# Sequential redesign of a nanobody against formylmethanofuran dehydrogenase

## Starting design

The target was formylmethanofuran dehydrogenase from Candidatus Methanollivieraceae, possibly one domain of it. This enzyme takes part in the first step of making methane from carbon dioxide. All structures and binding outcomes here were computed, and none was measured.

Target sequence: MTFDLTIVTYEDRDIFREEDIFSESYIERAAVIELDEEEMKRYGVSEGENILLHNDDGEVVVKVKRSEEEGGGIGYMPRSPWSSILLSEETKGGILGYKHIKVNAKKTNAPVTDLKVLFK

The binder was a nanobody, numbered sequentially along its chain.

Starting sequence: QVQLVESGGGLVQAGGSLRLSCAASGRTSHAKAIGWFRQAPGKERDIVAAIFMPDDFIYYADSVKGRFTISRDNAKNTVYLQMNSLKPEDTAVYYCNADIGIYRAADASNSWGQGTQVTVSS

Predicted structure:
């Protein structure tokens, strides 16, 4: 089942400044999308499961984390190498800006995207 | 299609500095990451540093942290590797390469250049 999300990004100083982006502890904090419980029920996803996010700029697999915030087709992501995959220089400076990223999403059994694979 | 050309290598004494350049042509606005790699004789090509665009998240291999700095200049379509406090172990051919964010087979974007030789004398 594929569903539409608007991703709202936020800055997390520890995630933004970390230089060991391949470590497991970094991946656990940064490669996430936060959905409220009503959105998770609507889309049939649970905390700890992975979802594939896709748009014209790229695609990435991240882990669902529960959010206490509002729903309404919105997911929250920290700015990170994973959220950047869904952007380009064109998108960053364009009408939509980097704070509101439109994606199609679906539940997946694929692992969280390994950043090292981007160089192969 | 992105073409990447490495330059700035040379012979330098241990403790010295070099600045490598990775000049890009074509559609660099679609690159998701540009990385610096090195290969010493008889060894595998290893990642040294990378920058993930457009937010500029940066990676350094442990062996170069604190000594090497990756940066970029979008106006010149160029990524730099500033190498300070060079050691004989840093001797290698240095390459840059890019991922254009489409996860395609290496034949479409896997064009390793000739690299630039860095030699650090003891």

In the modelled complex, binder Phe52 and Phe57 (CDR2) lay against apolar parts of the target: Phe52 met Ile21, Phe22, Pro81, Leu115 and Phe119, while Phe57 met Ile15, Phe16 and Pro81 as well as Arg79 and Ser80. Nearby, Asp55 formed a salt bridge with target Arg79. Lys32 (CDR1) hydrogen-bonded to the target backbone at Asp57, Ile85 and Leu87. Asp99 and Tyr103 (CDR3) touched target Leu118 and Glu59. This design was the first template.

## 1. Ser29 to His and Pro54 to Tyr

Ser29 (CDR1) only grazed target Ser88 and Glu89, while Pro54 (CDR2) rested on Leu87 and Glu89. The double change is expected to reduce affinity, so the template was kept. No new contacts could be read reliably from the model. Two larger side chains may have fitted poorly here, though the pair cannot be separated.

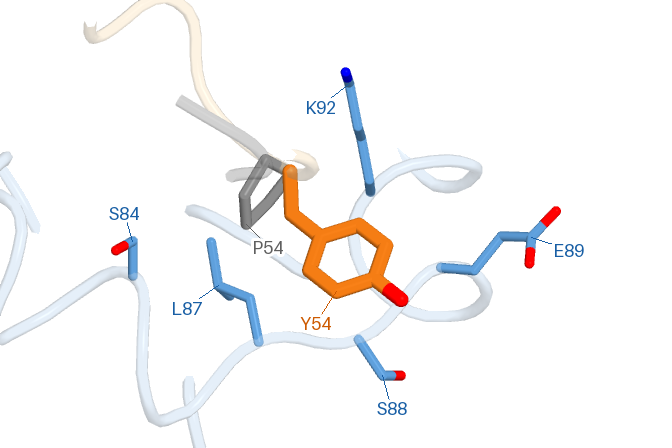
Close-up of Pro54 to Tyr, old side chain gray and new one orange, with target Ser84, Leu87, Ser88, Glu89 and Lys92 in blue. In every panel, a dashed line is a polar contact in that particular model; a bond that most other predictions lack is treated as absent in the text.

## 2. Pro54 to Arg and Gly101 to Trp

Pro54 again started from its contacts with target Leu87 and Glu89; Gly101 (CDR3) had no steady partner. This variant is expected to be a much weaker binder, and the template stood. Its modelled placement was too uncertain to show what either new residue touched. Trading a compact apolar residue for a long charged one may have contributed, but so may the Trp.

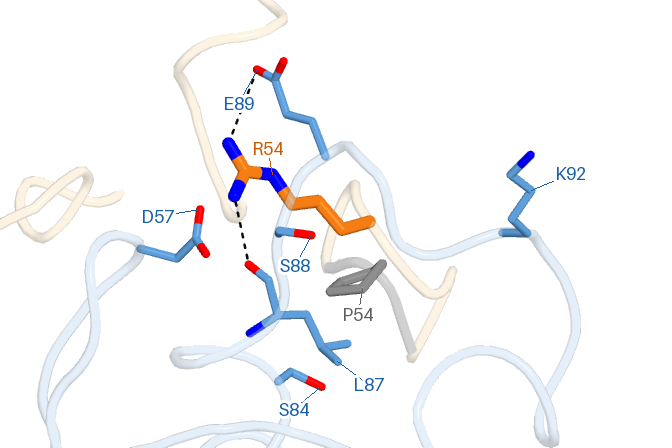
Close-up of Pro54 to Arg, with target Asp57, Ser84, Leu87, Ser88, Glu89 and Lys92.

## 3. Phe57 to Ile

Phe57 (CDR2) packed against target Ile15, Phe16, Arg79, Ser80 and Pro81. Changed alone to Ile, it is expected to reduce affinity, and the template did not move. The new contacts were not resolved with confidence. Ile is smaller and lacks an aromatic ring, so it probably covered less of this surface.

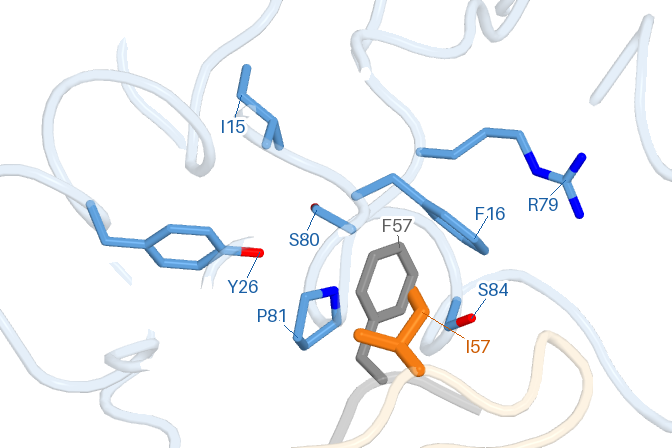
Close-up of Phe57 to Ile, with target Ile15, Phe16, Tyr26, Arg79, Ser80, Pro81 and Ser84.

## 4. Lys32 to Leu and Ala33 to Gln

Both residues sit in CDR1. Lys32 hydrogen-bonded to the backbone of target Asp57, Ile85 and Leu87 and lay against Ile85; Ala33 touched Phe119. Together the changes are expected to give a weaker binder, and the template was retained. The model left the new contacts unclear. Leu cannot form the hydrogen bonds Lys made, a likely part of the loss.

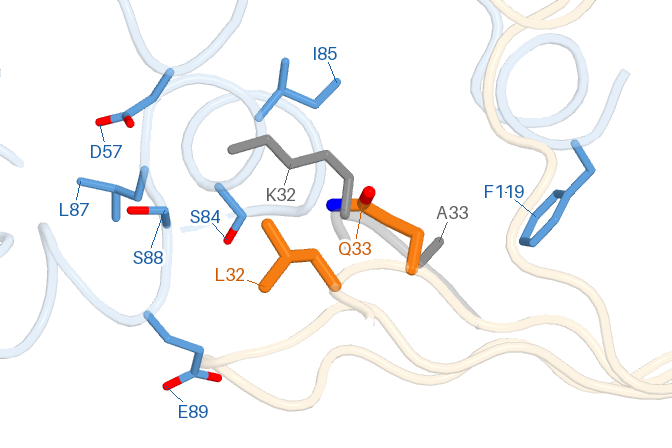
Lys32 to Leu and Ala33 to Gln laid onto the earlier design's pose, with target Asp57, Ser84, Ile85, Leu87, Ser88, Glu89 and Phe119.

## 5. Phe57 to Ile and Tyr103 to Ser

The Ile at position 57 was tried again, now with a change at Tyr103 (CDR3), which packed on target Glu59. The pair is expected to reduce affinity; the template remained in place. Ile57 kept only Ser80 and Pro81, and Ser103 had no steady contact. Smaller side chains at both places probably left less contact surface.

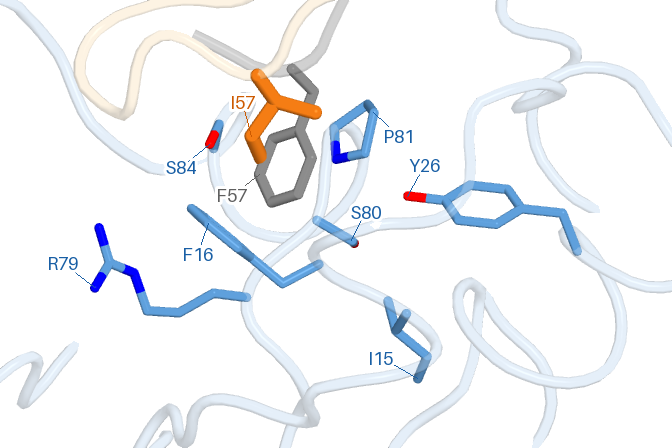
Close-up of Phe57 to Ile, with target Ile15, Phe16, Tyr26, Arg79, Ser80, Pro81 and Ser84.

## 6. Asp99 to Leu

Asp99 (CDR3) sat against target Leu118. Changing it alone is expected to enhance affinity greatly, and Leu99 was carried forward in the new template. Leu99 touched both Leu118 and Phe119, and binder Ile102 gained contact with Gly58. An apolar side chain likely suits these apolar neighbors better than a charged one.

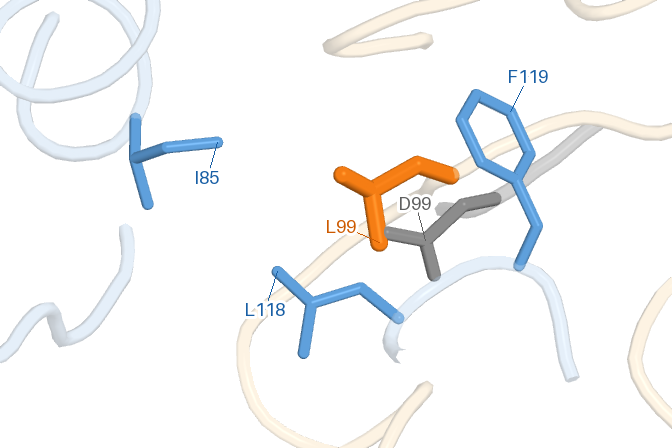
Close-up of Asp99 to Leu, with target Ile85, Leu118 and Phe119.

## 7. Ala50 to Gly and Ala98 to Glu

Ala50 (CDR2) packed on target Phe119, which Ala98 (CDR3) barely reached. The double change is expected to make a weaker binder, so the template with Leu99 was kept. Neither new residue held a steady contact, and binder Phe52 lost Phe22. Removing a methyl group and adding a charge near Phe119 are both plausible causes.

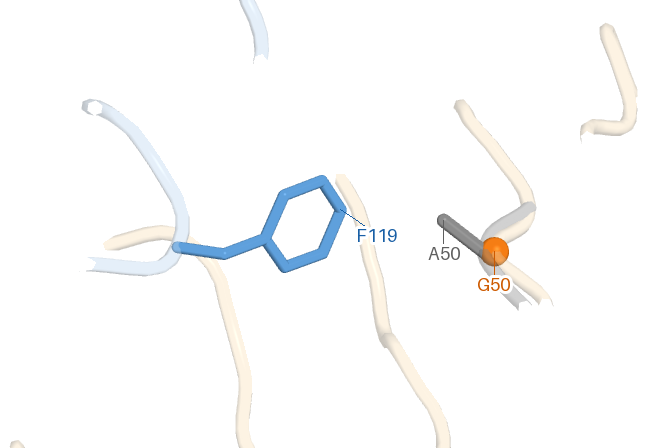
Close-up of Ala50 to Gly, with target Phe119.

## 8. Ile34 to Leu and Pro54 to Thr

Ile34 (CDR1) brushed target Phe119; Pro54 now rested on Leu87 and Lys92. The combination is expected to reduce affinity strongly, and the template was unchanged. Thr54 hydrogen-bonded to the backbone of Ser84 and packed on Leu87 and Ser88, while Leu34 still brushed Phe119. Elsewhere, binder His30 lost its hydrogen bond and packing with Glu89, and Phe52 lost Phe22. Those losses may have outweighed the gains.

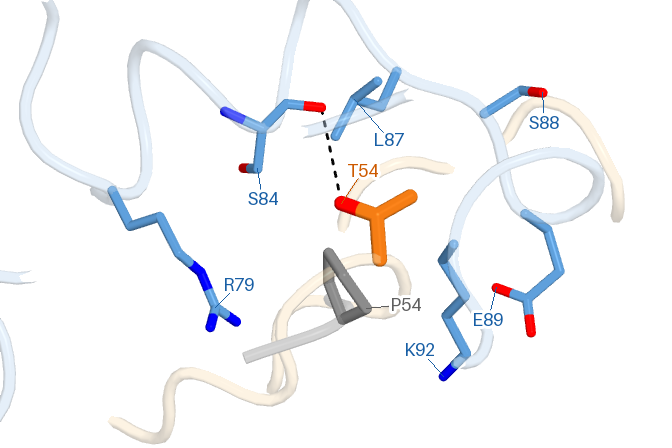
Close-up of Pro54 to Thr, with target Arg79, Ser84, Leu87, Ser88, Glu89 and Lys92.

## 9. Asn97 to Phe

Asn97 (CDR3) made marginal contact with target Phe119. Its replacement is expected to be a weaker binder, and the template held. Phe97 did pack on Phe119, and binder Ser29 gained contacts with Glu89 and Glu90, but His30 lost Glu89. These exchanges do not clearly explain the result.

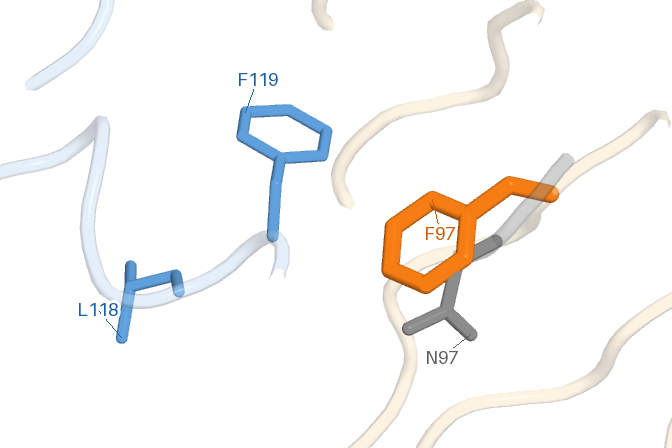
Close-up of Asn97 to Phe, with target Leu118 and Phe119.

## 10. Phe52 to Tyr and Leu99 to Glu

Phe52 packed on target Ile21, Phe22, Pro81, Leu115 and Phe119, and Leu99 on Leu118 and Phe119. This pair is expected to reduce affinity by a large margin; the template was kept. Tyr52 retained its packing and added a hydrogen bond to the Leu115 backbone, whereas Glu99 kept only Leu118. A charge returning to an apolar patch is the likelier problem, though the Tyr was not tested alone.

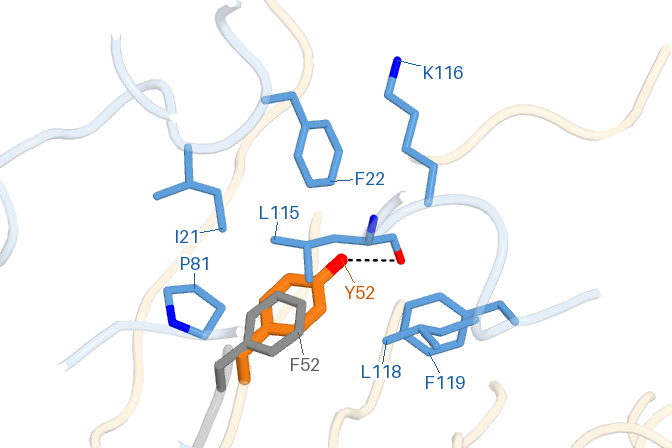
Close-up of Phe52 to Tyr, with target Ile21, Phe22, Pro81, Leu115, Lys116, Leu118 and Phe119.

## 11. Asp55 to Tyr and Ile102 to Val

Asp55 (CDR2) packed on target Phe16 and held its salt bridge with Arg79; Ile102 (CDR3) packed on Gly58. The double change is expected to enhance affinity, and both residues entered the template. Tyr55 gave up the salt bridge but packed on Phe16, Arg79, Leu87 and Tyr98. Val102 paired backbone to backbone with Glu59 and touched Ile85 and Leu118. The broader apolar contact may have helped, with the credit undivided.

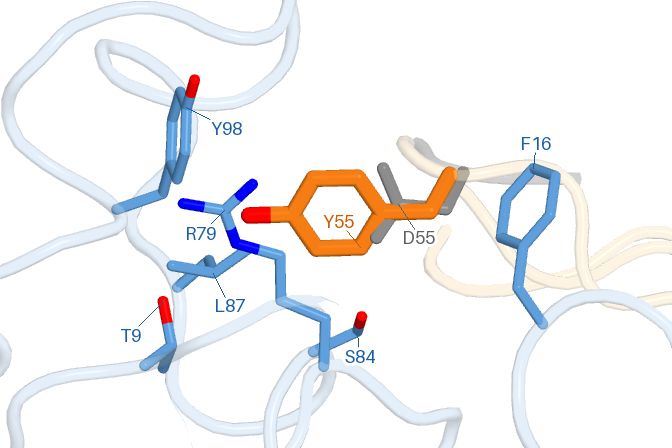
Close-up of Asp55 to Tyr, with target Thr9, Phe16, Arg79, Ser84, Leu87 and Tyr98.

## 12. Leu99 to Phe and Tyr103 to Phe

Leu99 lay on target Leu118 and Phe119, while Tyr103 scarcely met Glu59. The two changes are expected to yield a weaker binder, leaving the template as it was. Phe99 added Ile85 to its contacts and Phe103 changed little, but Val102 lost its backbone pairing with Glu59 and its packing on Ile85. The larger ring at 99 may have disturbed its neighbor.

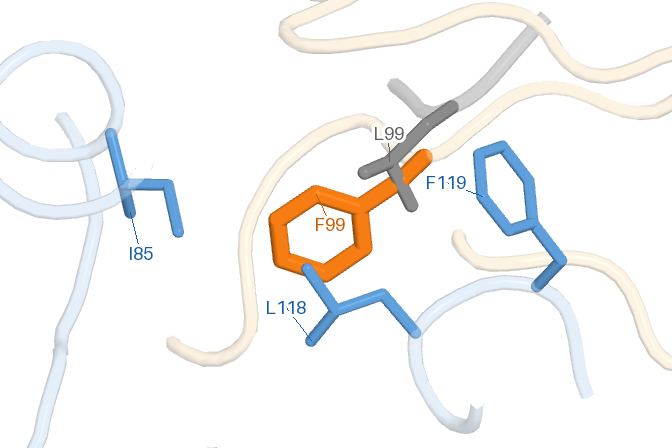
Close-up of Leu99 to Phe, with target Ile85, Leu118 and Phe119.

## 13. Lys32 to Thr

Lys32 hydrogen-bonded to the backbone of target Asp57 and Ile85 and packed on Ile85. This single change is expected to reduce affinity strongly, and the template kept its Lys. Thr32 still touched Ile85 and hydrogen-bonded to Lys92, but both backbone hydrogen bonds disappeared, as did the pairing of Val102 with Glu59. Thr is probably too short to replace Lys here.

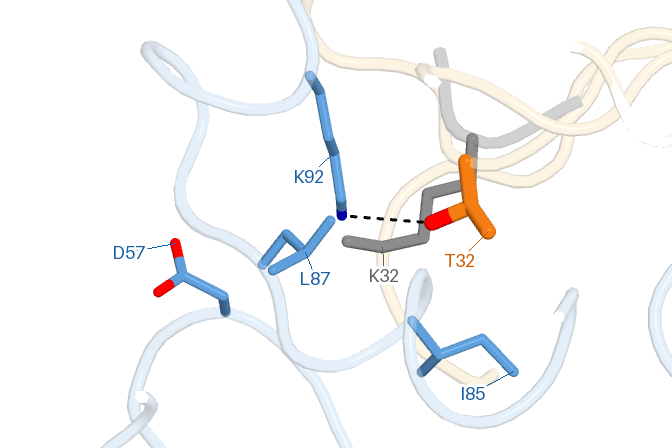
Close-up of Lys32 to Thr, with target Asp57, Ile85, Leu87 and Lys92.

## 14. Lys32 to Arg and Phe57 to Tyr

Lys32 had the same contacts as before, and Phe57 packed on target Ile15, Phe16, Arg79, Ser80 and Pro81. The pair is expected to be a much weaker binder, so neither was adopted. Arg32 preserved the hydrogen bonds to Asp57 and Ile85. Tyr57 exchanged Ile15 for Arg17 and hydrogen-bonded to the Arg79 backbone. However, the binder settled differently on the target, and Val102 lost its pairing with Glu59. The local contacts alone do not account for so large a drop.

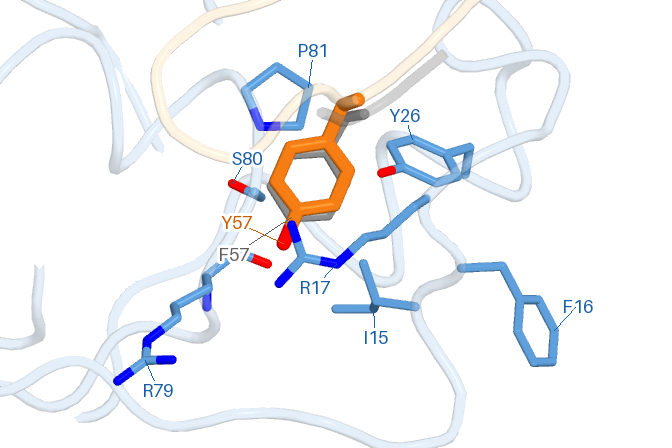
Close-up of Phe57 to Tyr, with target Ile15, Phe16, Arg17, Tyr26, Arg79, Ser80 and Pro81.

## 15. Phe57 to Tyr and Asn110 to Asp

Phe57 was changed to Tyr again, this time alongside Asn110 (CDR3), which hydrogen-bonded to the backbone of target Leu118 and Lys120 and packed on Phe119. Affinity is expected to be reduced, and the template persisted. Tyr57 made the same contacts as in the previous trial, again with a shifted placement, while Asp110 hardly touched Lys120. Losing the Asn hydrogen bonds probably hurt, but the two effects cannot be separated.

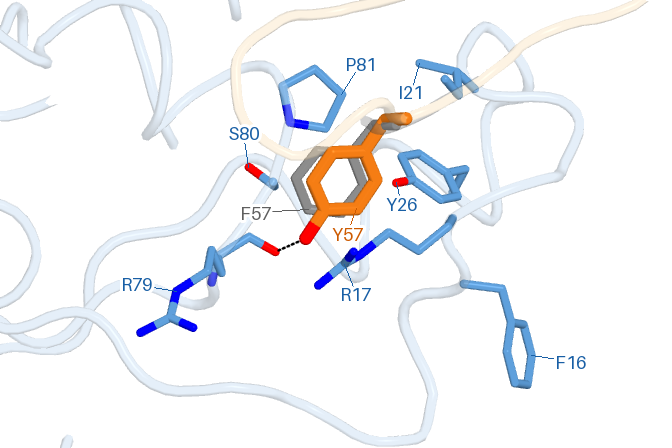
Close-up of Phe57 to Tyr, with target Phe16, Arg17, Ile21, Tyr26, Arg79, Ser80 and Pro81.

## 16. Tyr59 to Trp and Gly101 to Phe

Tyr59 (CDR2) packed on target Ile21 and Phe22; Gly101 had no steady contact. Together the changes are expected to produce a stronger binder, and both were carried forward. Trp59 kept its partners and added packing and a hydrogen bond to Asp20, while Phe101 packed on Asp57 and Gly58. Two larger aromatic side chains probably covered more of the target, though neither was tested alone.

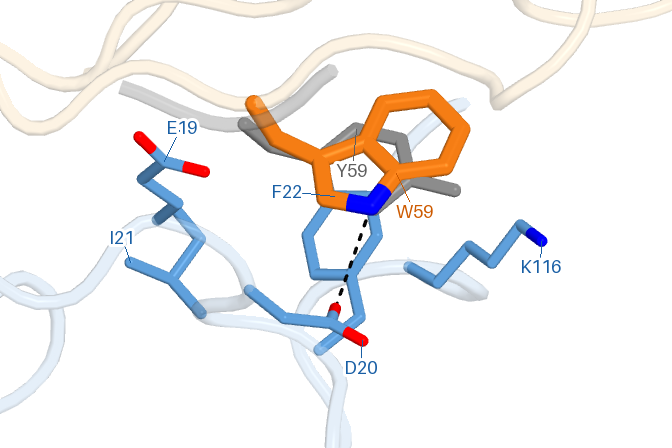
Close-up of Tyr59 to Trp, with target Glu19, Asp20, Ile21, Phe22 and Lys116.

## 17. Lys32 to Ile and Ala108 to Glu

Lys32 still bonded to the backbone of target Asp57 and Ile85, and Ala108 (CDR3) packed on Leu118. The double change is expected to reduce affinity sharply, and the template was kept. Ile32 retained only its packing on Ile85, Glu108 found no steady contact, and Val102 lost Glu59 and Ile85. Lost hydrogen bonds and a charge placed near Leu118 are both likely contributors.

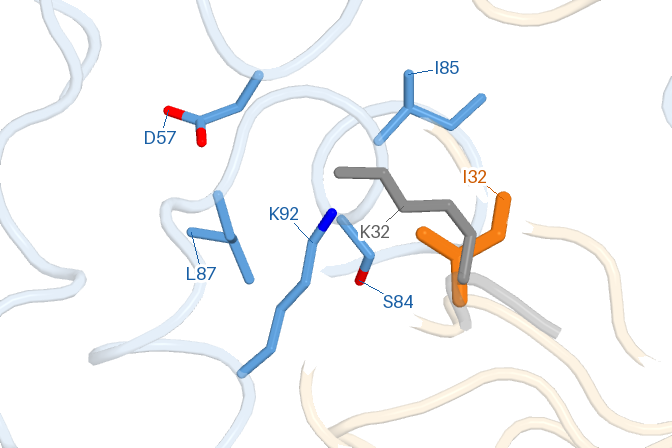
Close-up of Lys32 to Ile, with target Asp57, Ser84, Ile85, Leu87 and Lys92.

## Final design

The best design was the template from trial 16, carrying Tyr55, Trp59, Leu99, Phe101 and Val102. It is expected to be a much stronger binder than the starting design, and its modelled interface was well defined.

Final sequence: QVQLVESGGGLVQAGGSLRLSCAASGRTSHAKAIGWFRQAPGKERDIVAAIFMPYDFIWYADSVKGRFTISRDNAKNTVYLQMNSLKPEDTAVYYCNALIFVYRAADASNSWGQGTQVTVSS

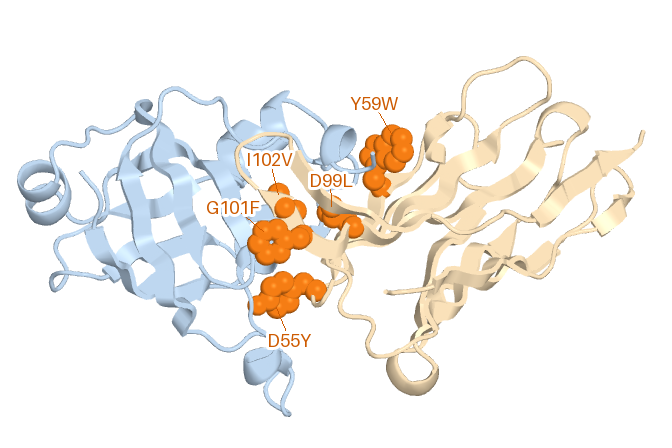
The whole final complex, target pale blue and binder pale orange, with the side chains that differ from the start as orange spheres.

## What this target wants from a binder

The predictions favor an apolar side chain at position 99, facing target Leu118 and Phe119. Leu far surpassed Asp there in a direct test; Glu and Phe fared worse than Leu, but only in pairs. Acidic residues introduced at 98, 108 and 110 also came in losing pairs, so adding negative charge around this patch looks unwise.

Lys32 is best left alone. Thr lost heavily by itself, and Leu, Arg and Ile all lost in company; since Arg kept the hydrogen bonds, they may not be the whole story. Position 57 favors Phe: Ile lost on its own, and Tyr lost in both pairs. Asn97 is preferred to Phe, for reasons the contacts leave open.

Larger aromatics appear useful at 55 and 59, beside target Arg79 and Leu87 and beside Asp20, Ile21 and Phe22. Phe101 and Val102 suit the stretch around Asp57 to Glu59. These four gains came in pairs, so their separate worth is unknown, and Trp at 101 failed alongside Arg54. Pro54 is the cautious choice, as Tyr, Arg and Thr all lost there, though never tested alone.